# Substitutions in a nanobody against 8-oxo-dGTP diphosphatase

The target was a bacterial 8-oxo-dGTP diphosphatase: MKPIQPNIDVSCAIIEQDGQVLAAQRGEAMNMPLKWEFPGGKVEPHESAATCLRREIREELGVDIRIITALPPSEWSYPDFTITLYPFVCHLESGMLRLAEHRAVCWLSPEKLPTLDWAEADEPVLQDYFRYLKG

The starting nanobody, numbered sequentially along its chain, was: QVQLVESGGALVQPGGSLRLSCAASGFTARSYTMRWYRQAPGKEREWVAGISSRSSFTSYEDSVKGRFTISRDDARNTVYLQMNSLKPEDTAVYYCAKAGKQRGSLGSTYWGQGTQVTVSS

The predicted pose of the binder on its target:
């Protein structure tokens, strides 16, 4: 019998522009402070991961994205809950980046992405992205 | 205890205006992303507008952009939705929401009871 833990569904965006990928740094007041992540947020029960993603990116970064494809969901277990990341490869569609919650963002070429201090749950997503790029 | 009490819903004519209020208690609204959602009969609840914590950055669903404005009065711990140029398709119960904690921690979205907005001639 497997343990019963709450599961948190999270969508996240791998936003591509001009051969670079956007990474966002978590704020000092967040858990996992100052770690880097693919921006996104918690999926509400009444919405799809894709709808959630568009909402979260508007709220957090002030831009519209176009979803190109989904990558495999990625589970990460914490002591008290499981997080399931639903990653999407996206293109920036419109708007000027504005930071509502994140400390910083940066645009990096894919080969430079590993130089950032990624949140643990995002590392498998980063590896899946590299596999996607090779395909 | 966390409470969200919406008010200001009414029957209005097309083209009219309303201001909804969401009085928050049991927490500091400025410290959280606050949102308005709406639910028309037979439809899923849909996001309308959001206002970020601390920075007060606002965002809107496409169909309301330019007509609705979300704002916050920190001294009164209250969030507002100013609705202008109302259309019959804006008819819905409007809900204030306190967004849950960030990813990587537990915490669900907390909802108010809702306030009815009806736009008809």
């Amino acid at each position: 019998m497997k343990p019963i833990q709450p599961n948190i569904d999270v969508s996240c965006a791998i936003i591509e522009q001009d051969g670079q990928v956007l990474a966002a740094q978590r704020g000092e007041a967040m858990n996992m402070p100052l770690k880097w992540e693919f921006p996104g947020g918690k999926v509400e029960p009444h919405e799809s991961a894709a709808t959630c993603l568009r909402r979260e990116i508007r709220e957090e970064l002030g831009v519209d994205i176009r979803i190109i494809t989904a990558l495999p969901p990625s589970e990460w277990s914490y002591p008290d809950f499981t997080i399931t990341l639903y990653p999407f490869v996206c293109h920036l569609e419109s708007g000027m980046l504005r930071l509502a919650e994140h400390r910083a963002v940066c645009w990096l070429s894919p080969e430079k992405l590993p130089t950032l201090d990624w949140a643990e749950a995002d590392e498998p997503v980063l590896q899946d992205y590299f596999r996607y790029l090779k395909g | 205890q966390v409470q969200l009490v919406e008010s200001g819903g009414a029957l209005v004519q097309p083209g009219g205006s309303l201001r909804l209020s969401c009085a928050a208690s049991g927490f500091t609204a400025r410290s959280y992303t606050m949102r308005w959602y709406r639910q028309a009969p037979g439809k899923e609840r849909e996001w309308v507008a959001g206002i970020s914590s601390r920075s007060s950055f606002t965002s809107y669903e496409d169909s309301v952009k330019g007509r609705f404005t979300i704002s916050r009065d920190d001294a009164r711990n209250t969030v507002y939705l100013q609705m202008n140029s109302l259309k019959p398709e804006d008819t819905a119960v409007y809900y204030c929401a306190k967004a849950g904690k960030q990813r990587g921690s537990l915490g669900s979205t907390y909802w108010g009871q809702g306030t009815q907005v009806t736009v008809s001639s």

All the complexes were modeled, and the binding outcomes were predicted from them rather than measured.

## Step 1: Arg103 to Lys

Arg103, in the binder's CDR3, formed salt bridges with target Glu37 and Asp122 and lay against Val10 and Ile83. With lysine, predicted binding worsened greatly. No reliable pose emerged, so arginine stayed. Charge alone was evidently insufficient, perhaps because bridging both acids takes arginine's broad guanidinium group.

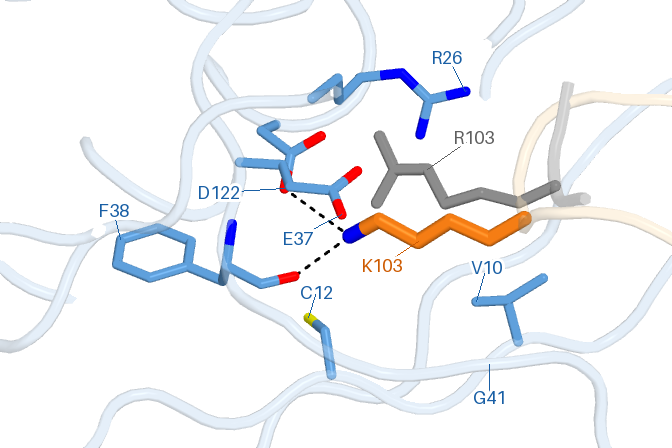
Arg103 to Lys, with the old side chain gray, the new one orange and target residues, including Glu37 and Asp122, blue. The close-ups each come from a single predicted structure, whose polar contacts are dashed; the discussion ignores those that don't recur across predictions.

## Step 2: Thr109 to Pro

Thr109 of CDR3 hydrogen-bonded to target Glu44. The modeled interface was far less stable with proline. The binder could not be placed convincingly, possibly because proline both removes the hydroxyl and constrains the backbone.

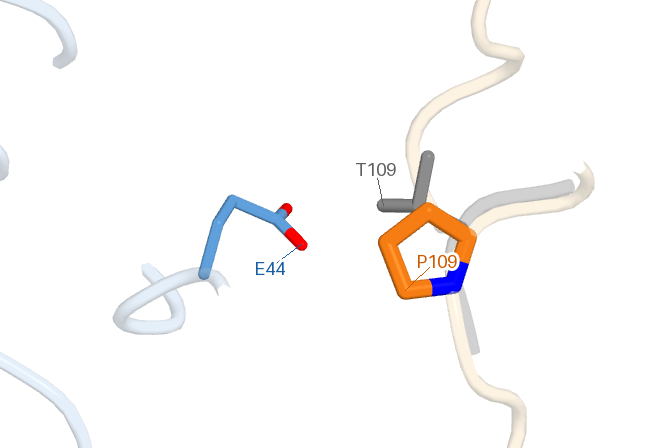
Thr109 to Pro beside target Glu44.

## Step 3: Ser59 to Thr

In CDR2, Ser59 rested against Arg58 and Glu59 of a target helix. When threonine was introduced, predicted binding declined. It touched the same residues, but hydrogen bonds from binder Trp47 to target Glu59 and binder Arg103 to target Asn31 disappeared. The added methyl may have nudged the binder out of position.

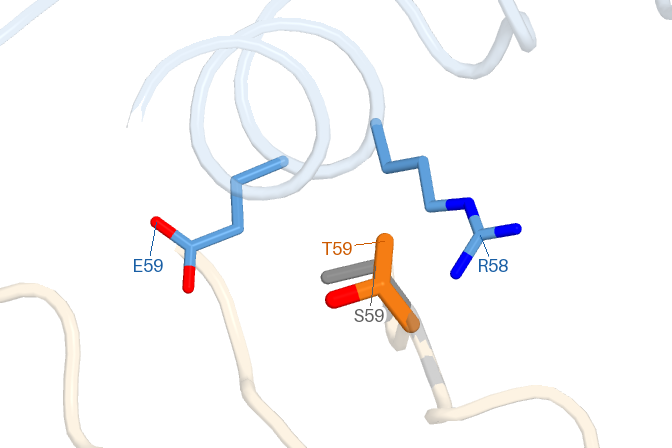
Ser59 to Thr with target Arg58 and Glu59.

## Step 4: Arg35 to Gln

Arg35 of CDR1 made salt bridges to target Glu44, Glu56 and Glu59, despite the nearby target Arg55. The glutamine variant was predicted to bind far more loosely. It found no dependable pose, probably because a shorter, neutral side chain could not satisfy this acidic cluster.

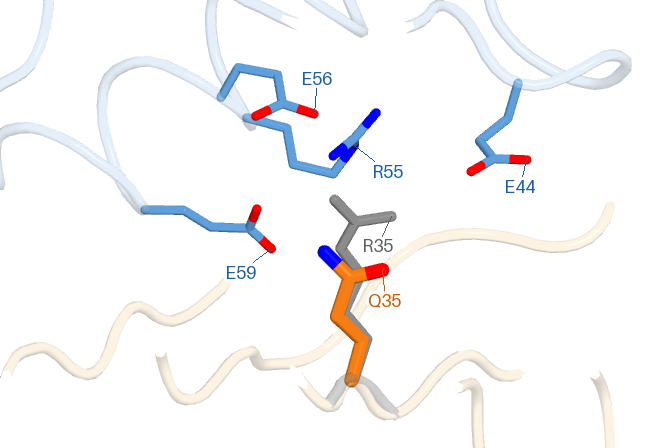
Arg35 to Gln, laid onto the earlier pose, with target Glu44, Arg55, Glu56 and Glu59.

## Step 5: Ser59 to Glu

Binder Ser59, against target Arg58 and Glu59, next became glutamate. The computed effect was strongly destabilizing, and the pose was uncertain. Together with the threonine result, this suggested limited room, perhaps compounded here by repulsion from target Glu59.

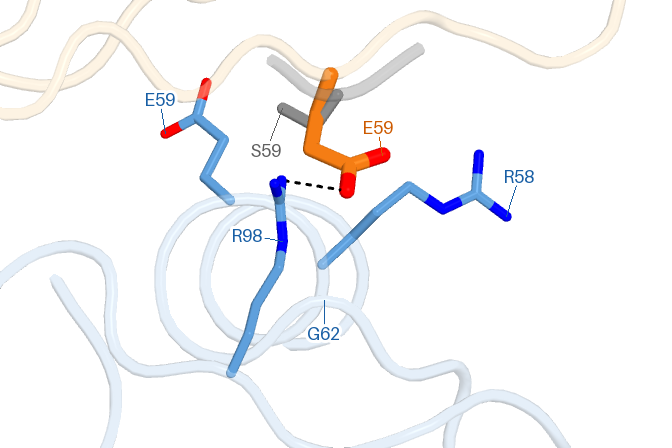
Ser59 to Glu among target Arg58, Glu59, Gly62 and Arg98.

## Step 6: Gln102 to Gly

Gln102 of CDR3, which leaned on target Met30, was cut back to glycine. A large impairment of predicted binding followed. Glycine only grazed Met30, and although binder Arg103 gained contacts, other residues lost theirs with target Lys42, His46 and Glu101. Lost packing and a floppier loop may both have contributed.

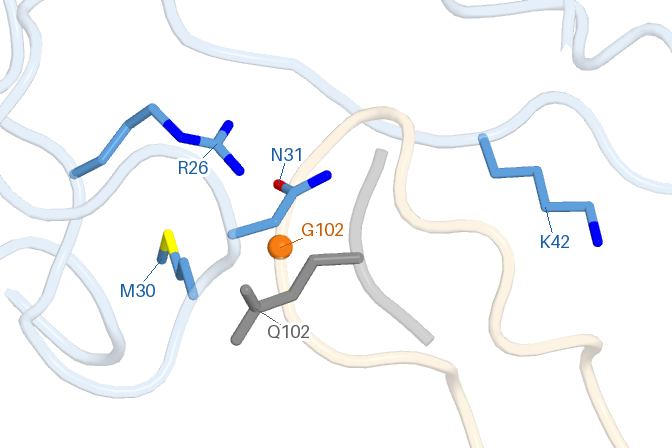
Gln102 to Gly with target Arg26, Met30, Asn31 and Lys42.

## Step 7: Thr109 to Ser

Binder Thr109, the hydrogen-bond partner of target Glu44, became serine. This substitution worsened predicted binding. The hydrogen bond survived, so threonine's methyl probably mattered too, whether for packing or for steadying the local conformation.

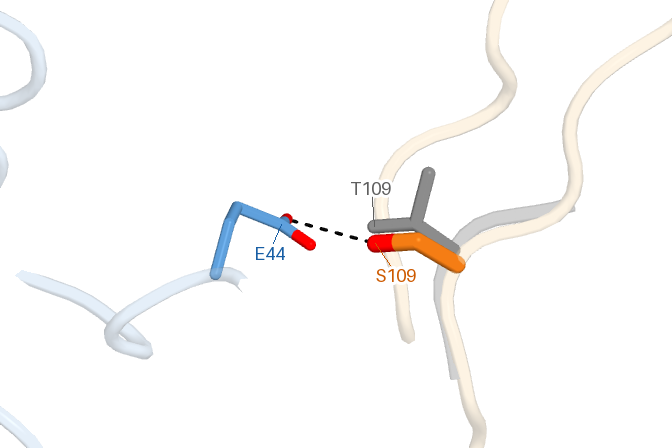
Thr109 to Ser beside target Glu44.

## Step 8: Gly104 to Glu

Gly104 of CDR3 made only a backbone hydrogen bond to target Asn31. With glutamate the modeled interface was more stable, and this became the best design so far.

Glu104 kept that bond, formed a salt bridge with target Arg26 and settled against Met32, Tyr78, Phe81 and Ile83. Binder Gln102 gained a hydrogen bond to target Asn31 as Arg103 lost one. Filling the space and pairing with Arg26 apparently outweighed the proximity of target Glu37 and Asp122.

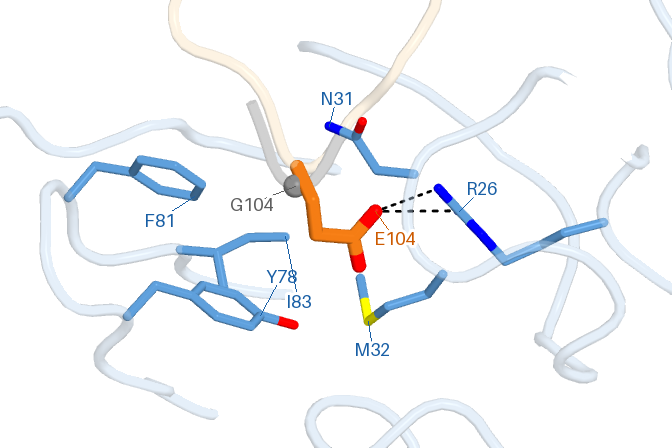
Gly104 to Glu with target Arg26, Asn31, Met32, Tyr78, Phe81 and Ile83.

## Step 9: Ser55 to Thr

Ser55 of CDR2 had no persistent contact with the target. When threonine entered the Glu104 design, predicted binding improved, and both substitutions were carried forward. Thr55 reached target Ala100, while binder Trp47 and Gln102 gained packing against target Glu59 and Asn31, respectively. The methyl likely helped seat the loop.

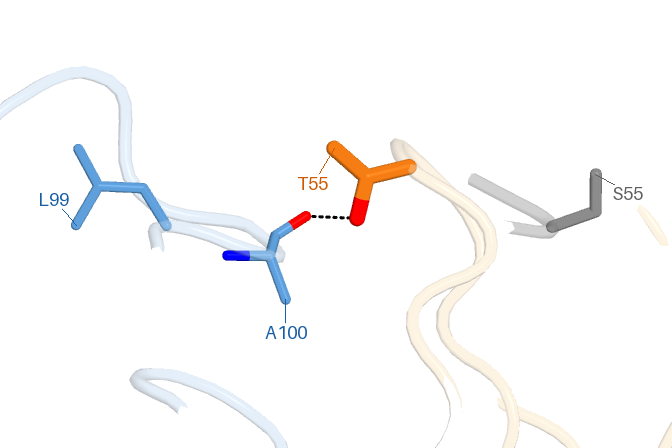
Ser55 to Thr near target Leu99 and Ala100, with the old binder laid onto the new pose.

## Step 10: Arg54 to Glu

Arg54 of CDR2 hydrogen-bonded to the backbone of target Leu99 and lay along Glu101. The glutamate variant was predicted to bind much like the best design so far, and was not kept. Glu54 made no lasting contact, but a new hydrogen bond from binder Thr33 to target Glu101 may have compensated.

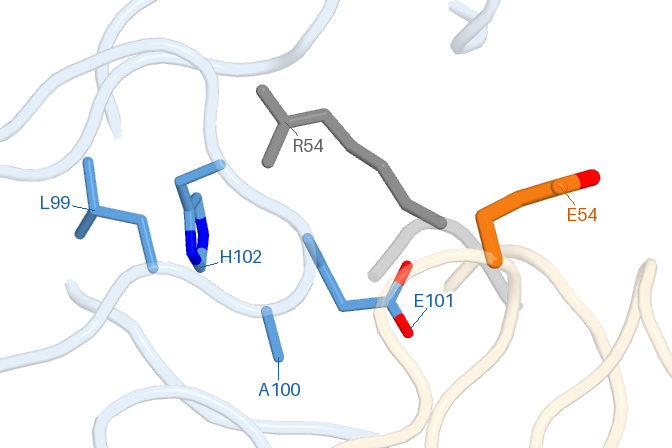
Arg54 to Glu with target Leu99, Ala100, Glu101 and His102.

## Step 11: Phe57 to Ala

Phe57 of CDR2 lay over target Arg98 and Ala100. Trimming it to alanine was roughly neutral for computed binding, and phenylalanine stayed. Ala57 still touched Arg98 but no longer Ala100, suggesting that the ring contributed little overall.

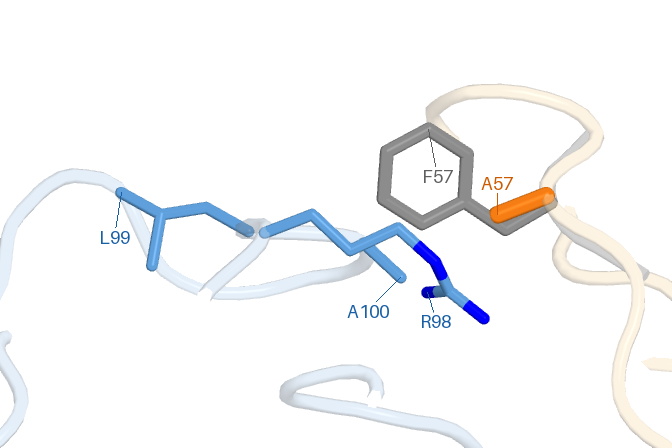
Phe57 to Ala with target Arg98, Leu99 and Ala100.

## Step 12: Phe57 to Tyr

The same binder ring, on target Arg98 and Ala100, then gained a hydroxyl. Essentially no net change in predicted binding followed, and tyrosine was not adopted. It also reached target Gly62, while binder Ser53 lost a hydrogen bond to target Glu101. The position again looked tolerant.

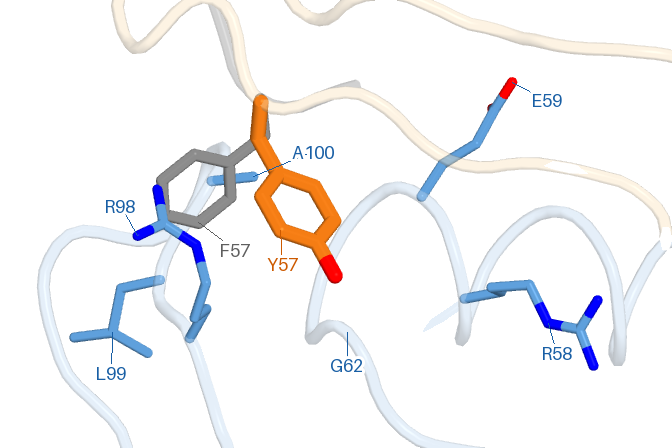
Phe57 to Tyr with target residues including Gly62, Arg98 and Ala100.

## Step 13: Leu106 to Tyr

Leu106 of CDR3 sat on a hydrophobic patch formed by target Pro6, Ile8 and Phe81. With tyrosine, predicted binding worsened. The ring touched the same patch, but binder Glu104 lost its contacts with target Asn31 and Tyr78, and binder Gln102 its backbone bond to target Lys42. The extra bulk probably displaced the neighboring stretch of loop.

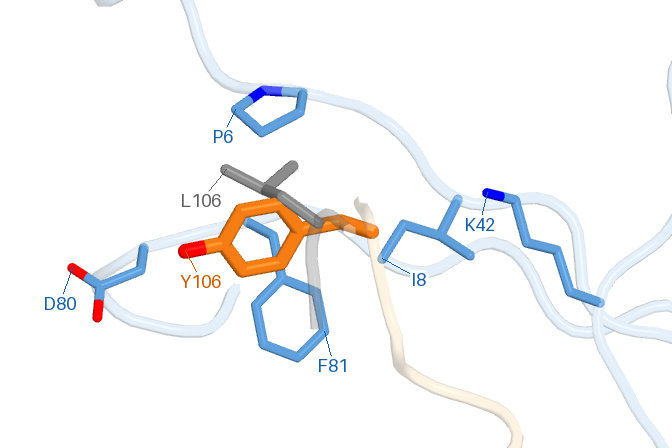
Leu106 to Tyr with target Pro6, Ile8, Lys42, Asp80 and Phe81.

## Step 14: Thr109 to Lys

Binder Thr109 by now both hydrogen-bonded to target Glu44 and packed against it. The interface with lysine was predicted to be far less stable. Lys109 kept the packing and formed a salt bridge with Glu44, so the contacts did not explain the loss.

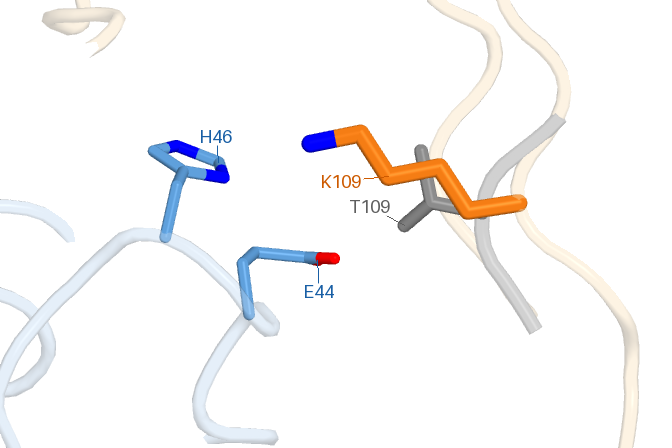
Thr109 to Lys with target Glu44 and His46.

## Step 15: Gly107 to Glu

Gly107 of CDR3 made a backbone hydrogen bond to target Lys42. When glutamate was introduced, predicted binding improved, and it joined Thr55 and Glu104 in the best design so far. The contacts were unchanged and offered no explanation, though a stiffer loop or longer-range attraction to Lys42 could have helped.

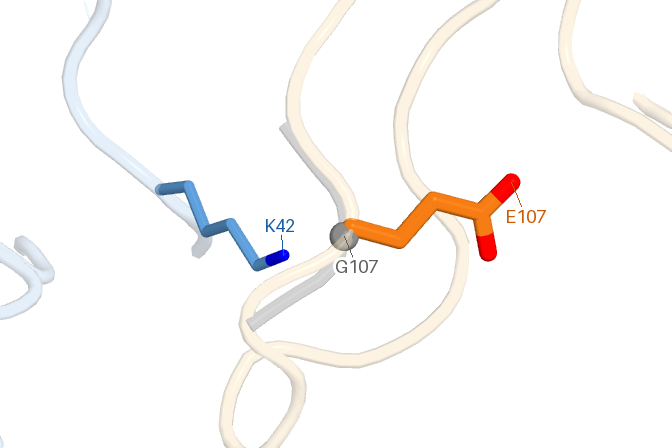
Gly107 to Glu beside target Lys42.

## Step 16: Ser52 to Asn

Ser52 of CDR2 just brushed target Ala100 and Glu101. The asparagine variant was predicted to bind about as tightly, and serine stayed. Asn52 packed against Ala100 and hydrogen-bonded to Glu101, and binder Thr58 gained a backbone bond to target Arg98. Binder Ser53, however, lost its bonds to Glu101, so the changes seemingly canceled.

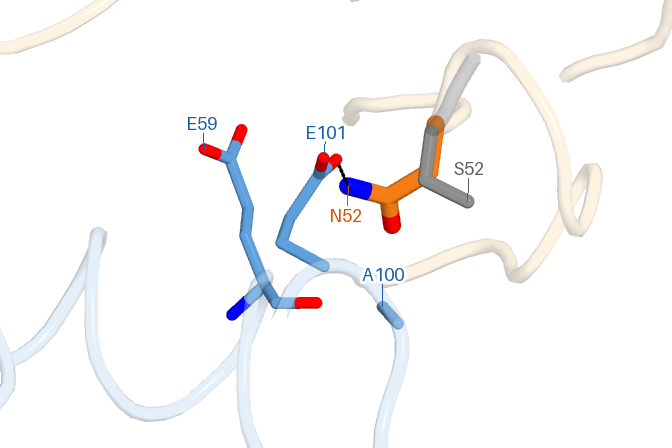
Ser52 to Asn with target Glu59, Ala100 and Glu101.

## Step 17: Thr109 to Asn

Binder Thr109, still packed against and bonded to target Glu44, became asparagine. What followed was a severe impairment of predicted binding. Asn109 still touched Glu44 but bonded through its backbone, and binder Arg35 lost its packing on target Glu59. Taken with proline, serine and lysine, this suggested that the position depended on threonine's combination of a hydroxyl and a compact, branched shape.

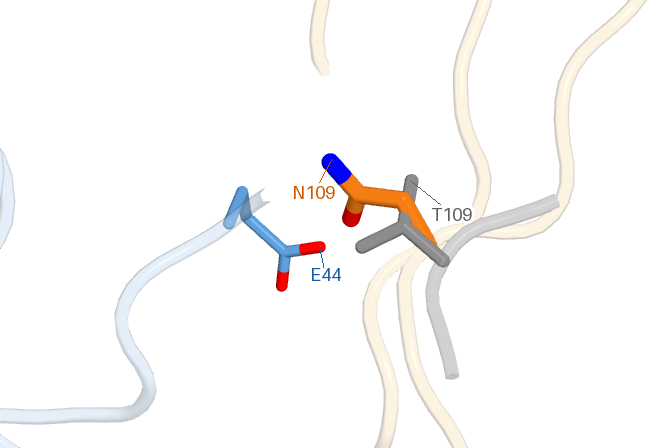
Thr109 to Asn beside target Glu44.

## Ser55 to Thr, Gly104 to Glu and Gly107 to Glu together

The best design overall carried these three substitutions, had a confidently modeled interface and ranked far above the start in predicted binding: QVQLVESGGALVQPGGSLRLSCAASGFTARSYTMRWYRQAPGKEREWVAGISSRTSFTSYEDSVKGRFTISRDDARNTVYLQMNSLKPEDTAVYYCAKAGKQRESLESTYWGQGTQVTVSS

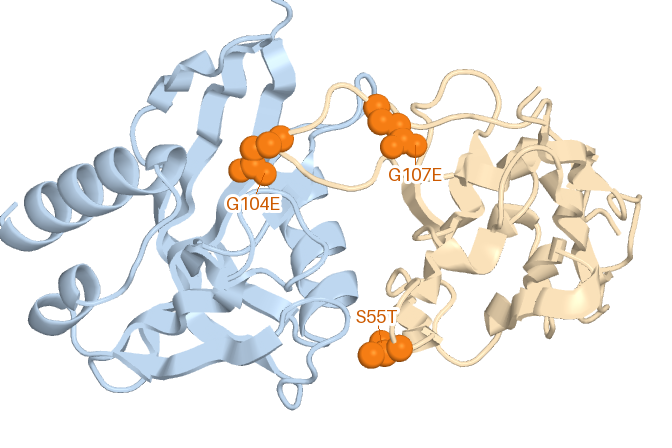
The whole final complex, with the target pale blue, the binder pale orange and side chains that differ from the start as orange spheres.

## What this target wants from a binder

The predictions favored arginine at binder positions 35 and 103, each facing a group of target acids, and threonine at 109 against target Glu44. They also favored glutamine at 102 on target Met30, leucine at 106 on the hydrophobic patch and a small serine at 59 against the helix. Gains came from replacing small residues, with glutamate at 104 by target Arg26, glutamate at 107 by target Lys42 and threonine at 55 on target Ala100. Binder positions 52, 54 and 57 tolerated the substitutions tried, while the framework contacts with target His46 and the helix went untested.

The models argued against replacing Arg35, Arg103 or Thr109, even conservatively in the last two cases, against adding bulk at 59 or 106, and against glycine at 102. An extra salt bridge was no guarantee, as Lys109 showed, and the predictions seemed to favor a complementary charge only where the side chain's shape also suited the site.